Tuning a helical minibinder against a DUF3299 protein

The target was a DUF3299 domain-containing protein from Bacteroidota, and the sequence used here may be just one domain of it. The binder was a 92-residue helical miniprotein.

Target sequence: MVGFSQTDGWVAFAKTKFDAKYNEKAGEYFLFPTFSADLKALVGKQIELEGYYLPIDVDGNAYIILSKFPYSQCFFCGGAGPESIAEVYFKTKTPAFEADEFIRIKGKLKLNDSDLEHGNFIVEEAVLVK

Starting binder: DEEIIELIRAFFFNNRVFLRLFAFIIEKYLKQGDEKLAEEFIIEFIENLAKQFGVDFDFNEDLFEEFLEFFEKRLSDETFEKLKEVFKKYLQ

Structure prediction before any mutation:
Amino acid sequence: MVGFSQTDGWVAFAKTKFDAKYNEKAGEYFLFPTFSADLKALVGKQIELEGYYLPIDVDGNAYIILSKFPYSQCFFCGGAGPESIAEVYFKTKTPAFEADEFIRIKGKLKLNDSDLEHGNFIVEEAVLVK
Amino acid sequence: DEEIIELIRAFFFNNRVFLRLFAFIIEKYLKQGDEKLAEEFIIEFIENLAKQFGVDFDFNEDLFEEFLEFFEKRLSDETFEKLKEVFKKYLQ
């Protein structure tokens, strides 16, 4: 009875464990993700997320930041962390959104534990879902 | 205290999106004159981070210096000066 479309994508991300580790290339500590086997099995497959558009400028609007929690209220009271944030690259031109607009998307999951300029959870070829 | 400082560094360095979001929210609150909300946002961030990783800490000058160091290069000069004023009240 388990299917990806029936599972909240944020729940799958939440199984990720983070450890502070020294990165020799950067010369600093960072939170290193250990992704669950269930999450790794979803890489390259369609996932769905619903969340809040965060109105921050990223790479000339090449992608958006989608958050499990809204930023306009007590953001950290809800337990926001690296696992509650996703980078979303749309299949076509990035739509216009309002701050904290609640949206639903689906796209291909990508996980990142090596590129420090991007988040750990990435959704590519995304489309809006109604 | 060194544990929480290292966690703050690791959190922001590994999650530059979080750093940008953090800076955006702080700038918004301070430009609106909501210094209390900016203060509460920072305090809750540190408390939640410490709670998540089981780390004890005290709010002190060293912790706030780490925040100032991170944000000096990442906030507008106007917003950074306002942030310093907020922390100055804690350091008295």

The site on the target combined strand residues, including Phe18 and the run from Glu28 to Leu31, with a short helix carrying Phe75 and Phe76. Surrounding loops supplied Ile56, Tyr71, Pro82 and the acidic Glu83 and Glu117. The binder met this surface with its first three helices.

Each trial made one or more substitutions in the best binder so far, the running best, and was compared with it. All structures and outcomes here are computed predictions, untested by experiment.

In trial 1, Ala10→Asp was predicted to impair binding. The binder's Ala10, in helix 1, had rested against the target's Tyr29, Phe30 and Leu31, and the variant could not be placed confidently on the target. A carboxylate is costly to strip of water, so it probably suited this snug, oily spot poorly. The starting design remained the running best.

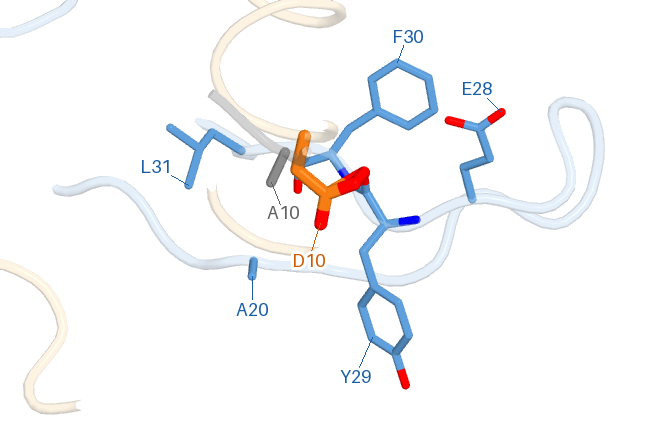
Ala10→Asp beside the target's Tyr29, Phe30 and Leu31, with the old side chain in gray, the new one in orange and target residues in blue. The close-ups each come from a single predicted structure, whose polar contacts are dashed; the text goes by what most predictions agree on, which may be fewer bonds.

Trial 2 set Phe11→Trp + Asn14→Tyr + Ile25→Leu against the running best, and the better predicted binder was probably the running best. The binder's Phe11 had lain against the target's Leu31, Gly81 and Pro82, its Asn14 had hydrogen bonded to the backbone of that leucine, and its Ile25 had touched the target's Tyr71. No reliable pose emerged for the variant. The larger rings may have crowded helix 1, but no single substitution could be blamed.

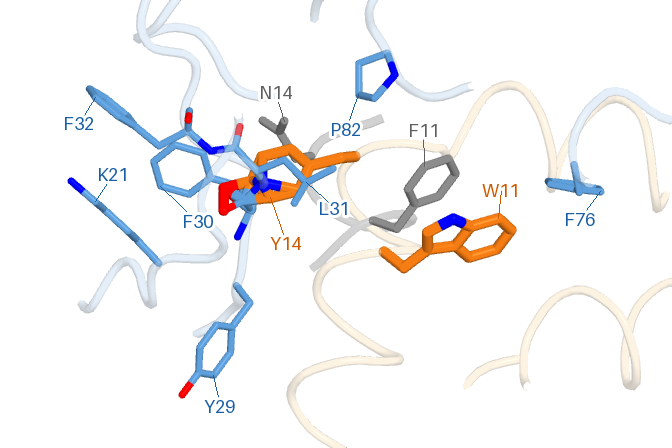
Asn14→Tyr and Phe11→Trp near the target's Phe30, Leu31, Phe76 and Pro82.

For Asn14→Ser + Ile25→Glu in trial 3, the predicted outcome was a large gain. The binder's Ser14 kept contact with the target's Leu31 but lacked the asparagine's backbone hydrogen bond and its contact with Phe30. In helix 2, Glu25 only grazed the target's Cys74 and Phe75. Meanwhile, the binder's Val17 reached the target's Ile56, and its Leu21 reached the target's Tyr71. A smaller residue at 14 may have let the helices settle better, though the substitutions were not tested apart. Both were carried forward.

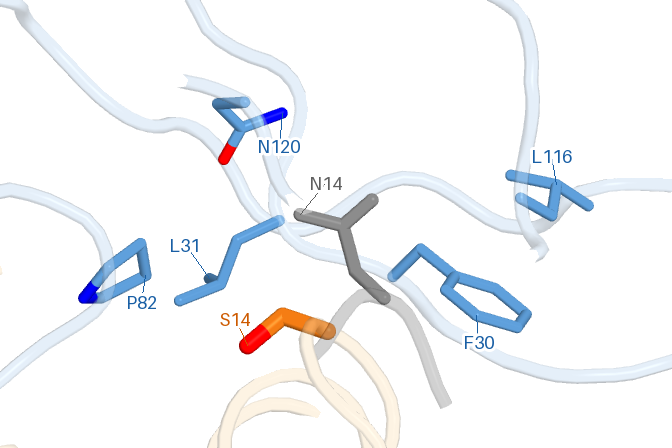
Asn14→Ser with the target's Phe30, Leu31, Pro82 and Asn120.

Introduced in trial 4, Phe11→Met + Arg20→Lys greatly impaired predicted binding, and the pair was discarded. The binder's Phe11 had been nestled against the target's Leu31, Phe76 and Gly81, while its Arg20 only brushed the target's Ile56 and Asp57. The variant's pose was uncertain. Losing the well-packed ring seems the likelier cause, though the lysine may have contributed.

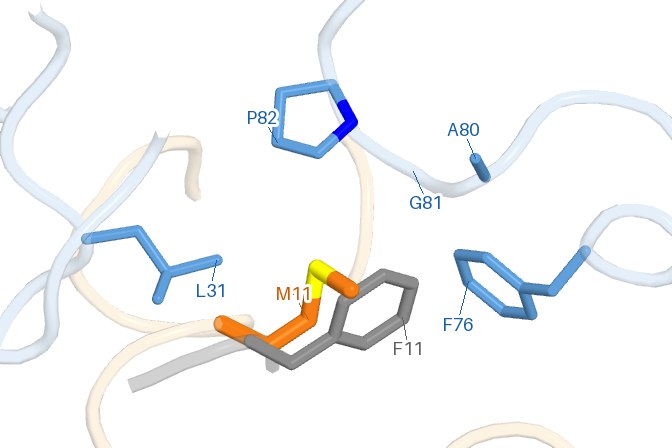
Phe11→Met among the target's Leu31, Phe76, Gly81 and Pro82.

Between the running best and the Gln52→Arg variant of trial 5, the better predicted binder was the variant. The binder's Gln52, in helix 3, had made no lasting contact with the target. Arginine formed a salt bridge with the target's Glu83 and a hydrogen bond to the backbone of its Gly79. The longer, positively charged side chain apparently reached partners that had gone unused, and the variant became the running best.

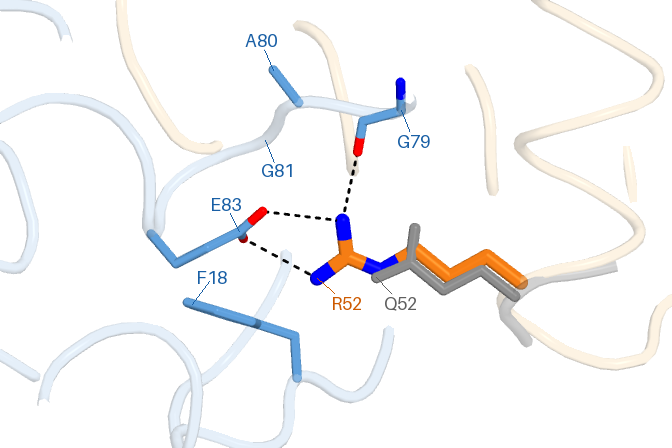
Gln52→Arg near the target's Gly79 and Glu83.

The predicted result of trial 6, Phe11→Met + Phe18→Tyr + Glu25→Val, was a loss. The binder's Phe18, in helix 2, had sat among the target's Phe75, Phe76, Gly81, Pro82 and Ile85, and tyrosine gave up Phe75 and Pro82. Met11 held the target's Leu31 and picked up Pro82 but lost Phe76 and Gly81, while Val25 leaned on the target's Tyr71. Disturbing both phenylalanines plausibly loosened the hydrophobic center, and none of these changes was kept.

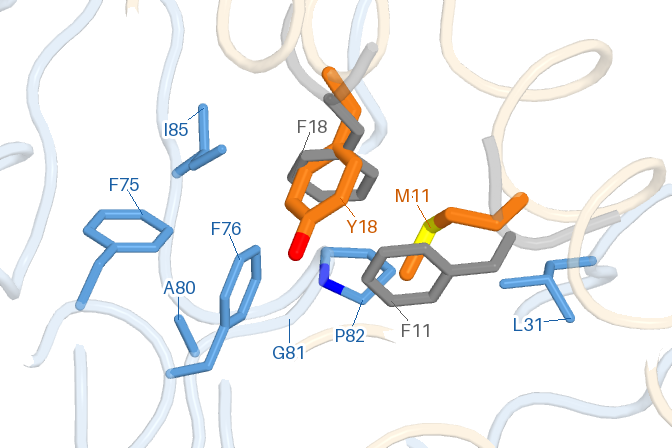
Phe18→Tyr and Phe11→Met with the target's Leu31, Phe75, Phe76, Pro82 and Ile85.

On its own in trial 7, Leu21→Tyr was predicted to impair binding severely. The binder's Leu21, in helix 2, had fitted among the target's Leu54, Ile56, Tyr71, Phe75 and Phe76. Tyrosine added a hydrogen bond to the target's Tyr71 but lost Leu54 and Phe75. The long, flat ring probably could not sit where the compact leucine had, and the new bond did not compensate. Leucine stayed.

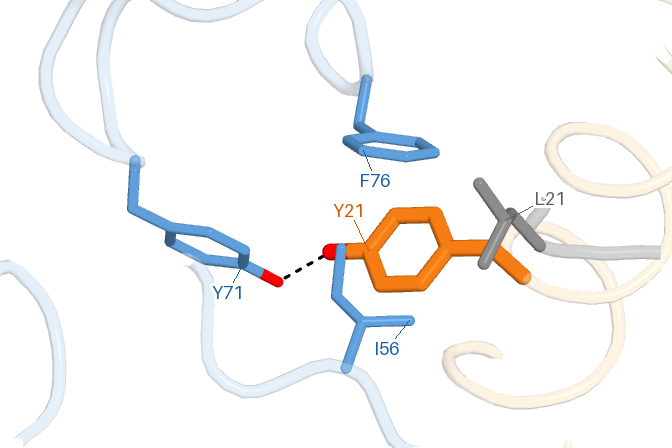
Leu21→Tyr with the target's Ile56, Tyr71 and Phe76, the old binder laid onto the new pose.

Trial 8 compared Arg16→Tyr + Phe18→Thr with the running best, which was by far the better predicted binder. The binder's Arg16 had formed a salt bridge with the target's Asp59 and a hydrogen bond with its Tyr63, whereas tyrosine bonded to the target's Glu87. Threonine at binder position 18 touched only the target's Phe76, probably leaving much of the pocket empty. Either the lost charge or the lost bulk could have mattered.

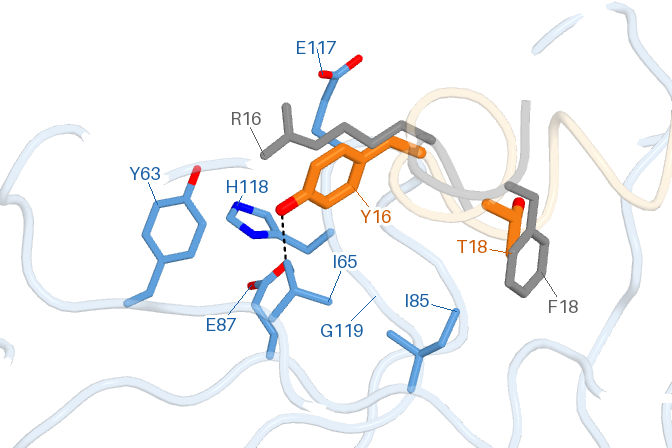
Arg16→Tyr and Phe18→Thr near the target's Tyr63, Ile65, Ile85 and Glu87.

For Asn15→Phe in trial 9, the prediction was a large loss, and the running best stood. The binder's Asn15, in the turn between helices 1 and 2, had touched the target's Ile85. Phenylalanine lay instead against the target's Phe18, Leu31 and Pro82, seemingly a good chemical match. However, the binder's Glu6 lost a hydrogen bond to the target's Tyr29, and its Arg9 and Ala10 lost some packing. The ring may have nudged helix 1, but the contacts alone did not explain so large a drop.

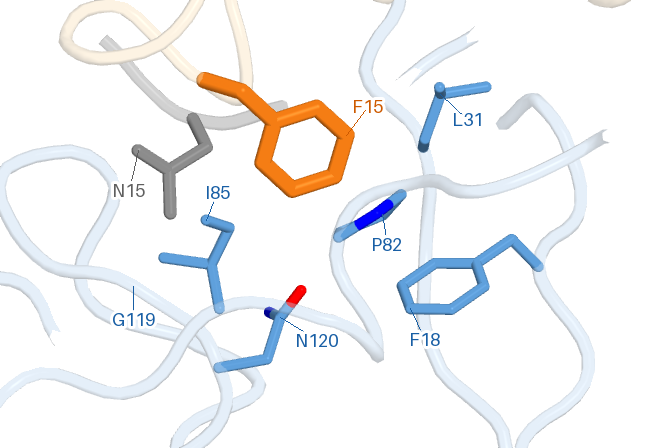
Asn15→Phe with the target's Phe18, Leu31, Pro82 and Ile85.

In trial 10, Arg9→Glu had essentially no effect on predicted binding. The binder's Arg9, in helix 1, had formed a salt bridge with the target's Glu28, and the substitution put two negative charges close together. Tolerance of that reversal suggests the bridge was worth little, as is common for ion pairs exposed to water. Arginine was retained.

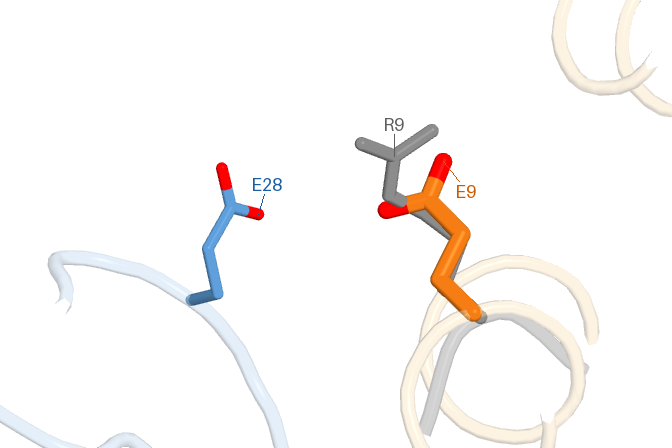
Arg9→Glu beside the target's Glu28.

Of the running best and trial 11's Phe13→Trp + Phe18→Ile + Lys28→His variant, the predicted winner was the running best. The binder's Trp13 kept its packing against the target's Glu28 and Phe30 and added a hydrogen bond to that glutamate. Its His28 made no persistent contact, where lysine had made hardly any. Isoleucine at binder position 18 lost the target's Phe75 and Pro82, as tyrosine had, making a poorer fit there a plausible, though not isolated, cause.

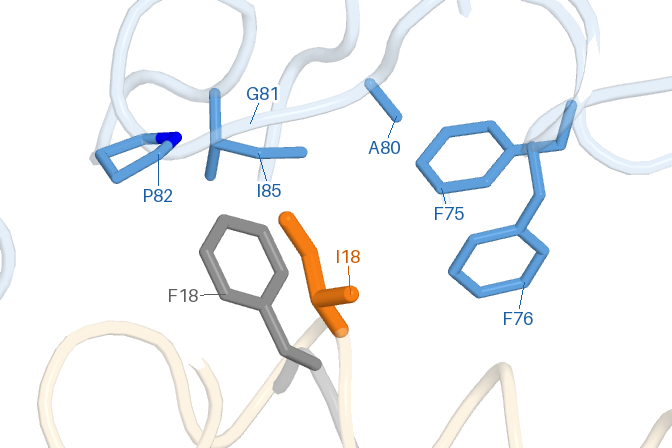
Phe18→Ile among the target's Phe75, Phe76, Gly81, Pro82 and Ile85.

The computed outcome for Phe18→Gln in trial 12 was a large loss. This time the binder's Phe18 was changed alone, and its broad contact with the target's pocket dwindled to a faint touch on Ile85. A polar amide has little to offer such nonpolar walls, so the result pointed to hydrophobic filling as this position's job. Phenylalanine stayed.

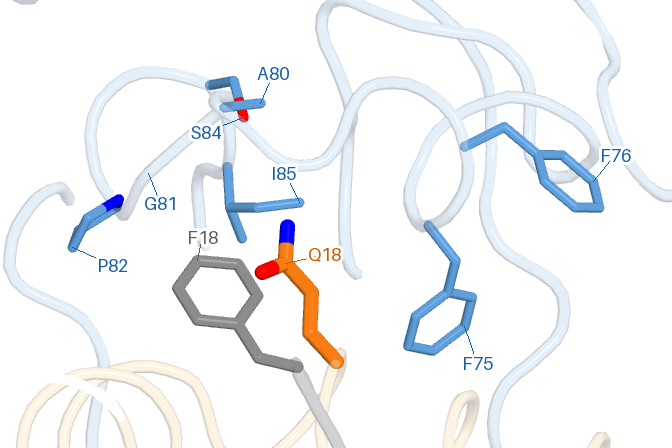
Phe18→Gln with the target's Phe75, Phe76, Pro82 and Ile85.

Trial 13 introduced Lys28→Gln, which left predicted binding about the same. The binder's Lys28, far along helix 2, had only skimmed the target's Ser72, and glutamine found no regular partner. The position appeared to lie at the margin of the interface, and the substitution was not adopted.

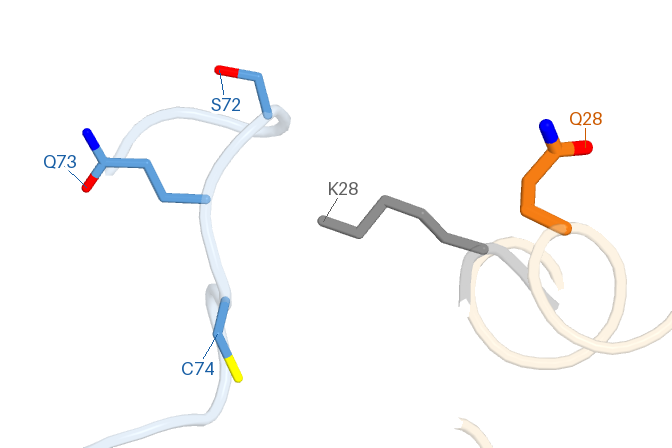
Lys28→Gln near the target's Ser72, Gln73 and Cys74.

Trial 14 matched Glu2→Ile + Phe13→Ile + Asn15→Phe against the running best, and the variant was the better predicted binder. Near the binder's N-terminus, Ile2 packed against the target's Tyr29, where glutamate had made no stable contact. Ile13 kept the contacts with the target's Glu28 and Phe30, and Phe15 again met the target's Phe18, Leu31 and Pro82.

Asn15→Phe alone had been a large predicted loss in this same background, so one or both isoleucines changed the balance. Perhaps the smaller residue at 13 gave helix 1 room to adjust, or Ile2 anchored its end. The helix 1 contacts lost in trial 9 were lost here too, so they were unlikely to explain that earlier result. All three substitutions were carried forward.

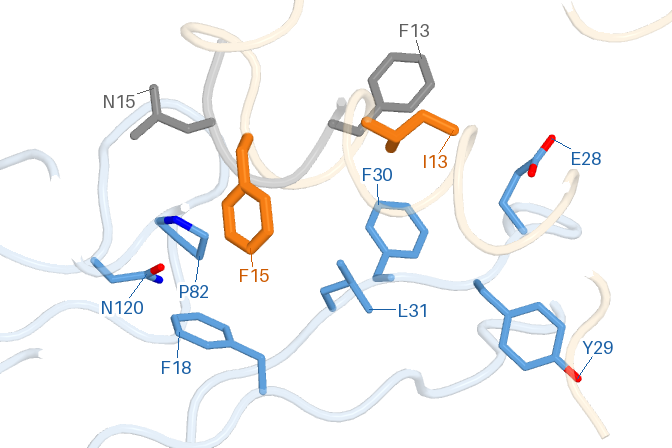
Asn15→Phe and Phe13→Ile with the target's Phe18, Glu28, Phe30, Leu31 and Pro82.

For Phe24→Met in trial 15, the predicted outcome was a gain. Both side chains packed against the target's Tyr71, so the contact differences lay elsewhere. The binder's Glu25 gained a hydrogen bond to that tyrosine, its Phe18 reached the target's Ala80 and its Leu21 touched the target's Phe76, while a few other contacts fell away. Flexible methionine may have let helix 2 seat more comfortably. This became the running best.

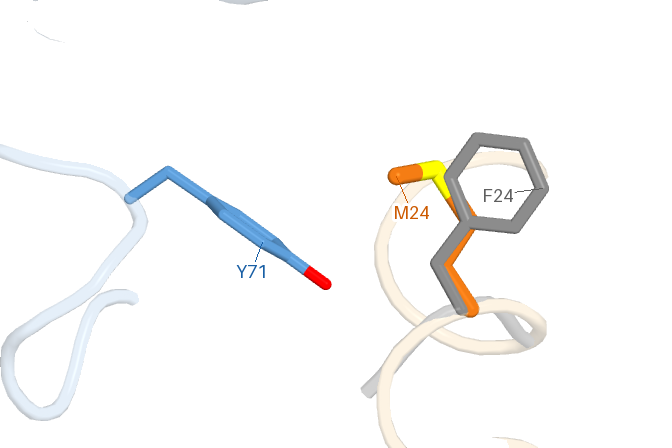
Phe24→Met against the target's Tyr71.

Together in trial 16, Phe18→Met + Ile43→Ala + Glu78→Asp made no real difference to predicted binding, and they were not kept. Binder positions 43 and 78 were clear of the target before and after. Methionine at binder position 18 preserved all of phenylalanine's partners except the target's Ala80, including the Phe75 and Pro82 that tyrosine and isoleucine had missed. The pocket therefore seemed to need a large nonpolar side chain that could conform to it, aromatic or not.

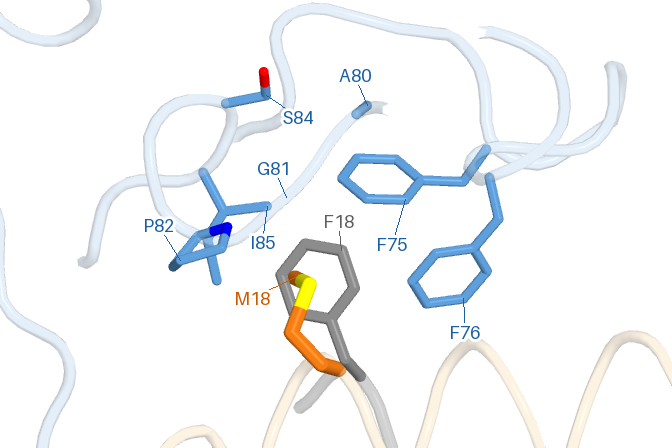
Phe18→Met among the target's Phe75, Phe76, Ala80, Pro82 and Ile85.

Weighed against trial 17's Ile2→Trp + Phe15→Asn + Phe45→Ile variant, the running best was much the better predicted binder. The binder's Trp2 touched the target's Ala20 as well as Tyr29, but Asn15 gave up the target's Phe18 and Leu31, keeping only Pro82. In helix 3, Ile45 still met the target's Phe76, though the binder's Phe22 no longer did. Phe15 may have become valuable in this background, but the other substitutions could also account for the drop.

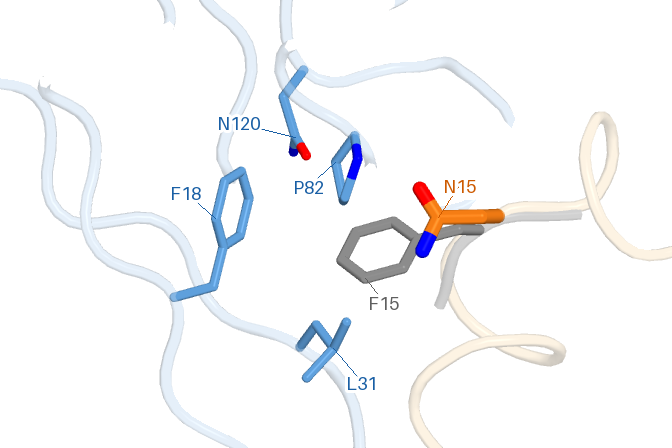
Phe15→Asn near the target's Phe18, Leu31 and Pro82.

The predicted result for Phe11→Leu in trial 18 was a large loss. Leucine kept the contact with the target's Leu31 and even added Phe75. However, the binder's Phe18 lost the target's Ala80 and Gly81, and its Val17 lost the target's Ile85. The ring at 11 may have braced its neighbors in the pocket, which would fit the poor showing of the variants containing methionine or tryptophan there. Phe11 was retained.

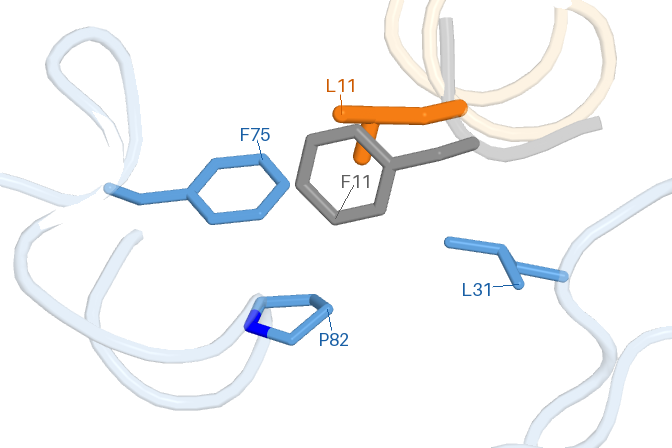
Phe11→Leu with the target's Leu31, Phe75 and Pro82.

In trial 19, Ile13→Arg was predicted to impair binding. Arginine preserved the packing against the target's Glu28 and Phe30, and added a salt bridge to that glutamate and a hydrogen bond to the backbone of the target's Tyr29. But the binder's Arg9 lost its own bridge, its Glu6 left the target's Tyr29 and its Val17 left the target's Ile85. The bridge had in effect changed hands, probably at the cost of putting a charge against a nonpolar ring. Isoleucine stayed.

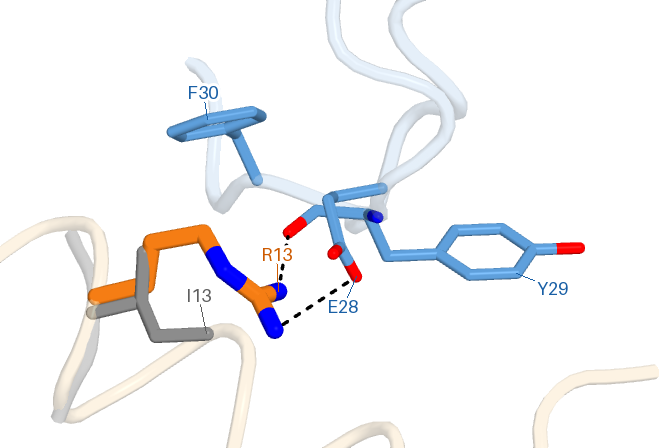
Ile13→Arg beside the target's Glu28, Tyr29 and Phe30.

The overall best was the design from trial 15, carrying Glu2→Ile + Phe13→Ile + Asn14→Ser + Asn15→Phe + Phe24→Met + Ile25→Glu + Gln52→Arg. It was predicted to bind far better than the start, with a confidently modelled interface.

Final binder: DIEIIELIRAFFISFRVFLRLFAMEIEKYLKQGDEKLAEEFIIEFIENLAKRFGVDFDFNEDLFEEFLEFFEKRLSDETFEKLKEVFKKYLQ

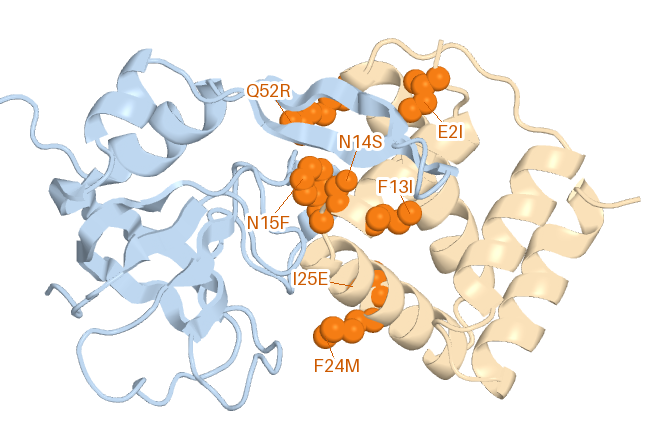
The whole final complex, with the target in pale blue, the binder in pale orange and the side chains that differ from the start as orange spheres.

For this target, the predictions favored a closely fitted hydrophobic center. That meant phenylalanine at binder position 11 against the target's Leu31, phenylalanine or methionine at 18 in the pocket around the target's Phe75, Phe76 and Ile85, and leucine at 21 between the target's Ile56, Tyr71 and Phe75. The binder's Phe22, Phe41 and Phe45 surrounded the target's Phe76, though none was tested alone.

Along the target's strand, the favored design had small residues at binder positions 10 and 14 and a nonpolar one at 13. Phenylalanine at 15 was favored only in the company of Ile2 and Ile13. At the rim, the predictions preferred flexible methionine at 24 against the target's Tyr71 and arginine at 52 reaching the target's Glu83, while binder positions 9 and 28 tolerated the changes tried.

The predictions argued against a charge at binder position 10 or 13, a polar side chain at 18, tyrosine at 21 and leucine in place of the ring at 11. Above all, they did not favor giving up a good nonpolar fit to gain a hydrogen bond or salt bridge.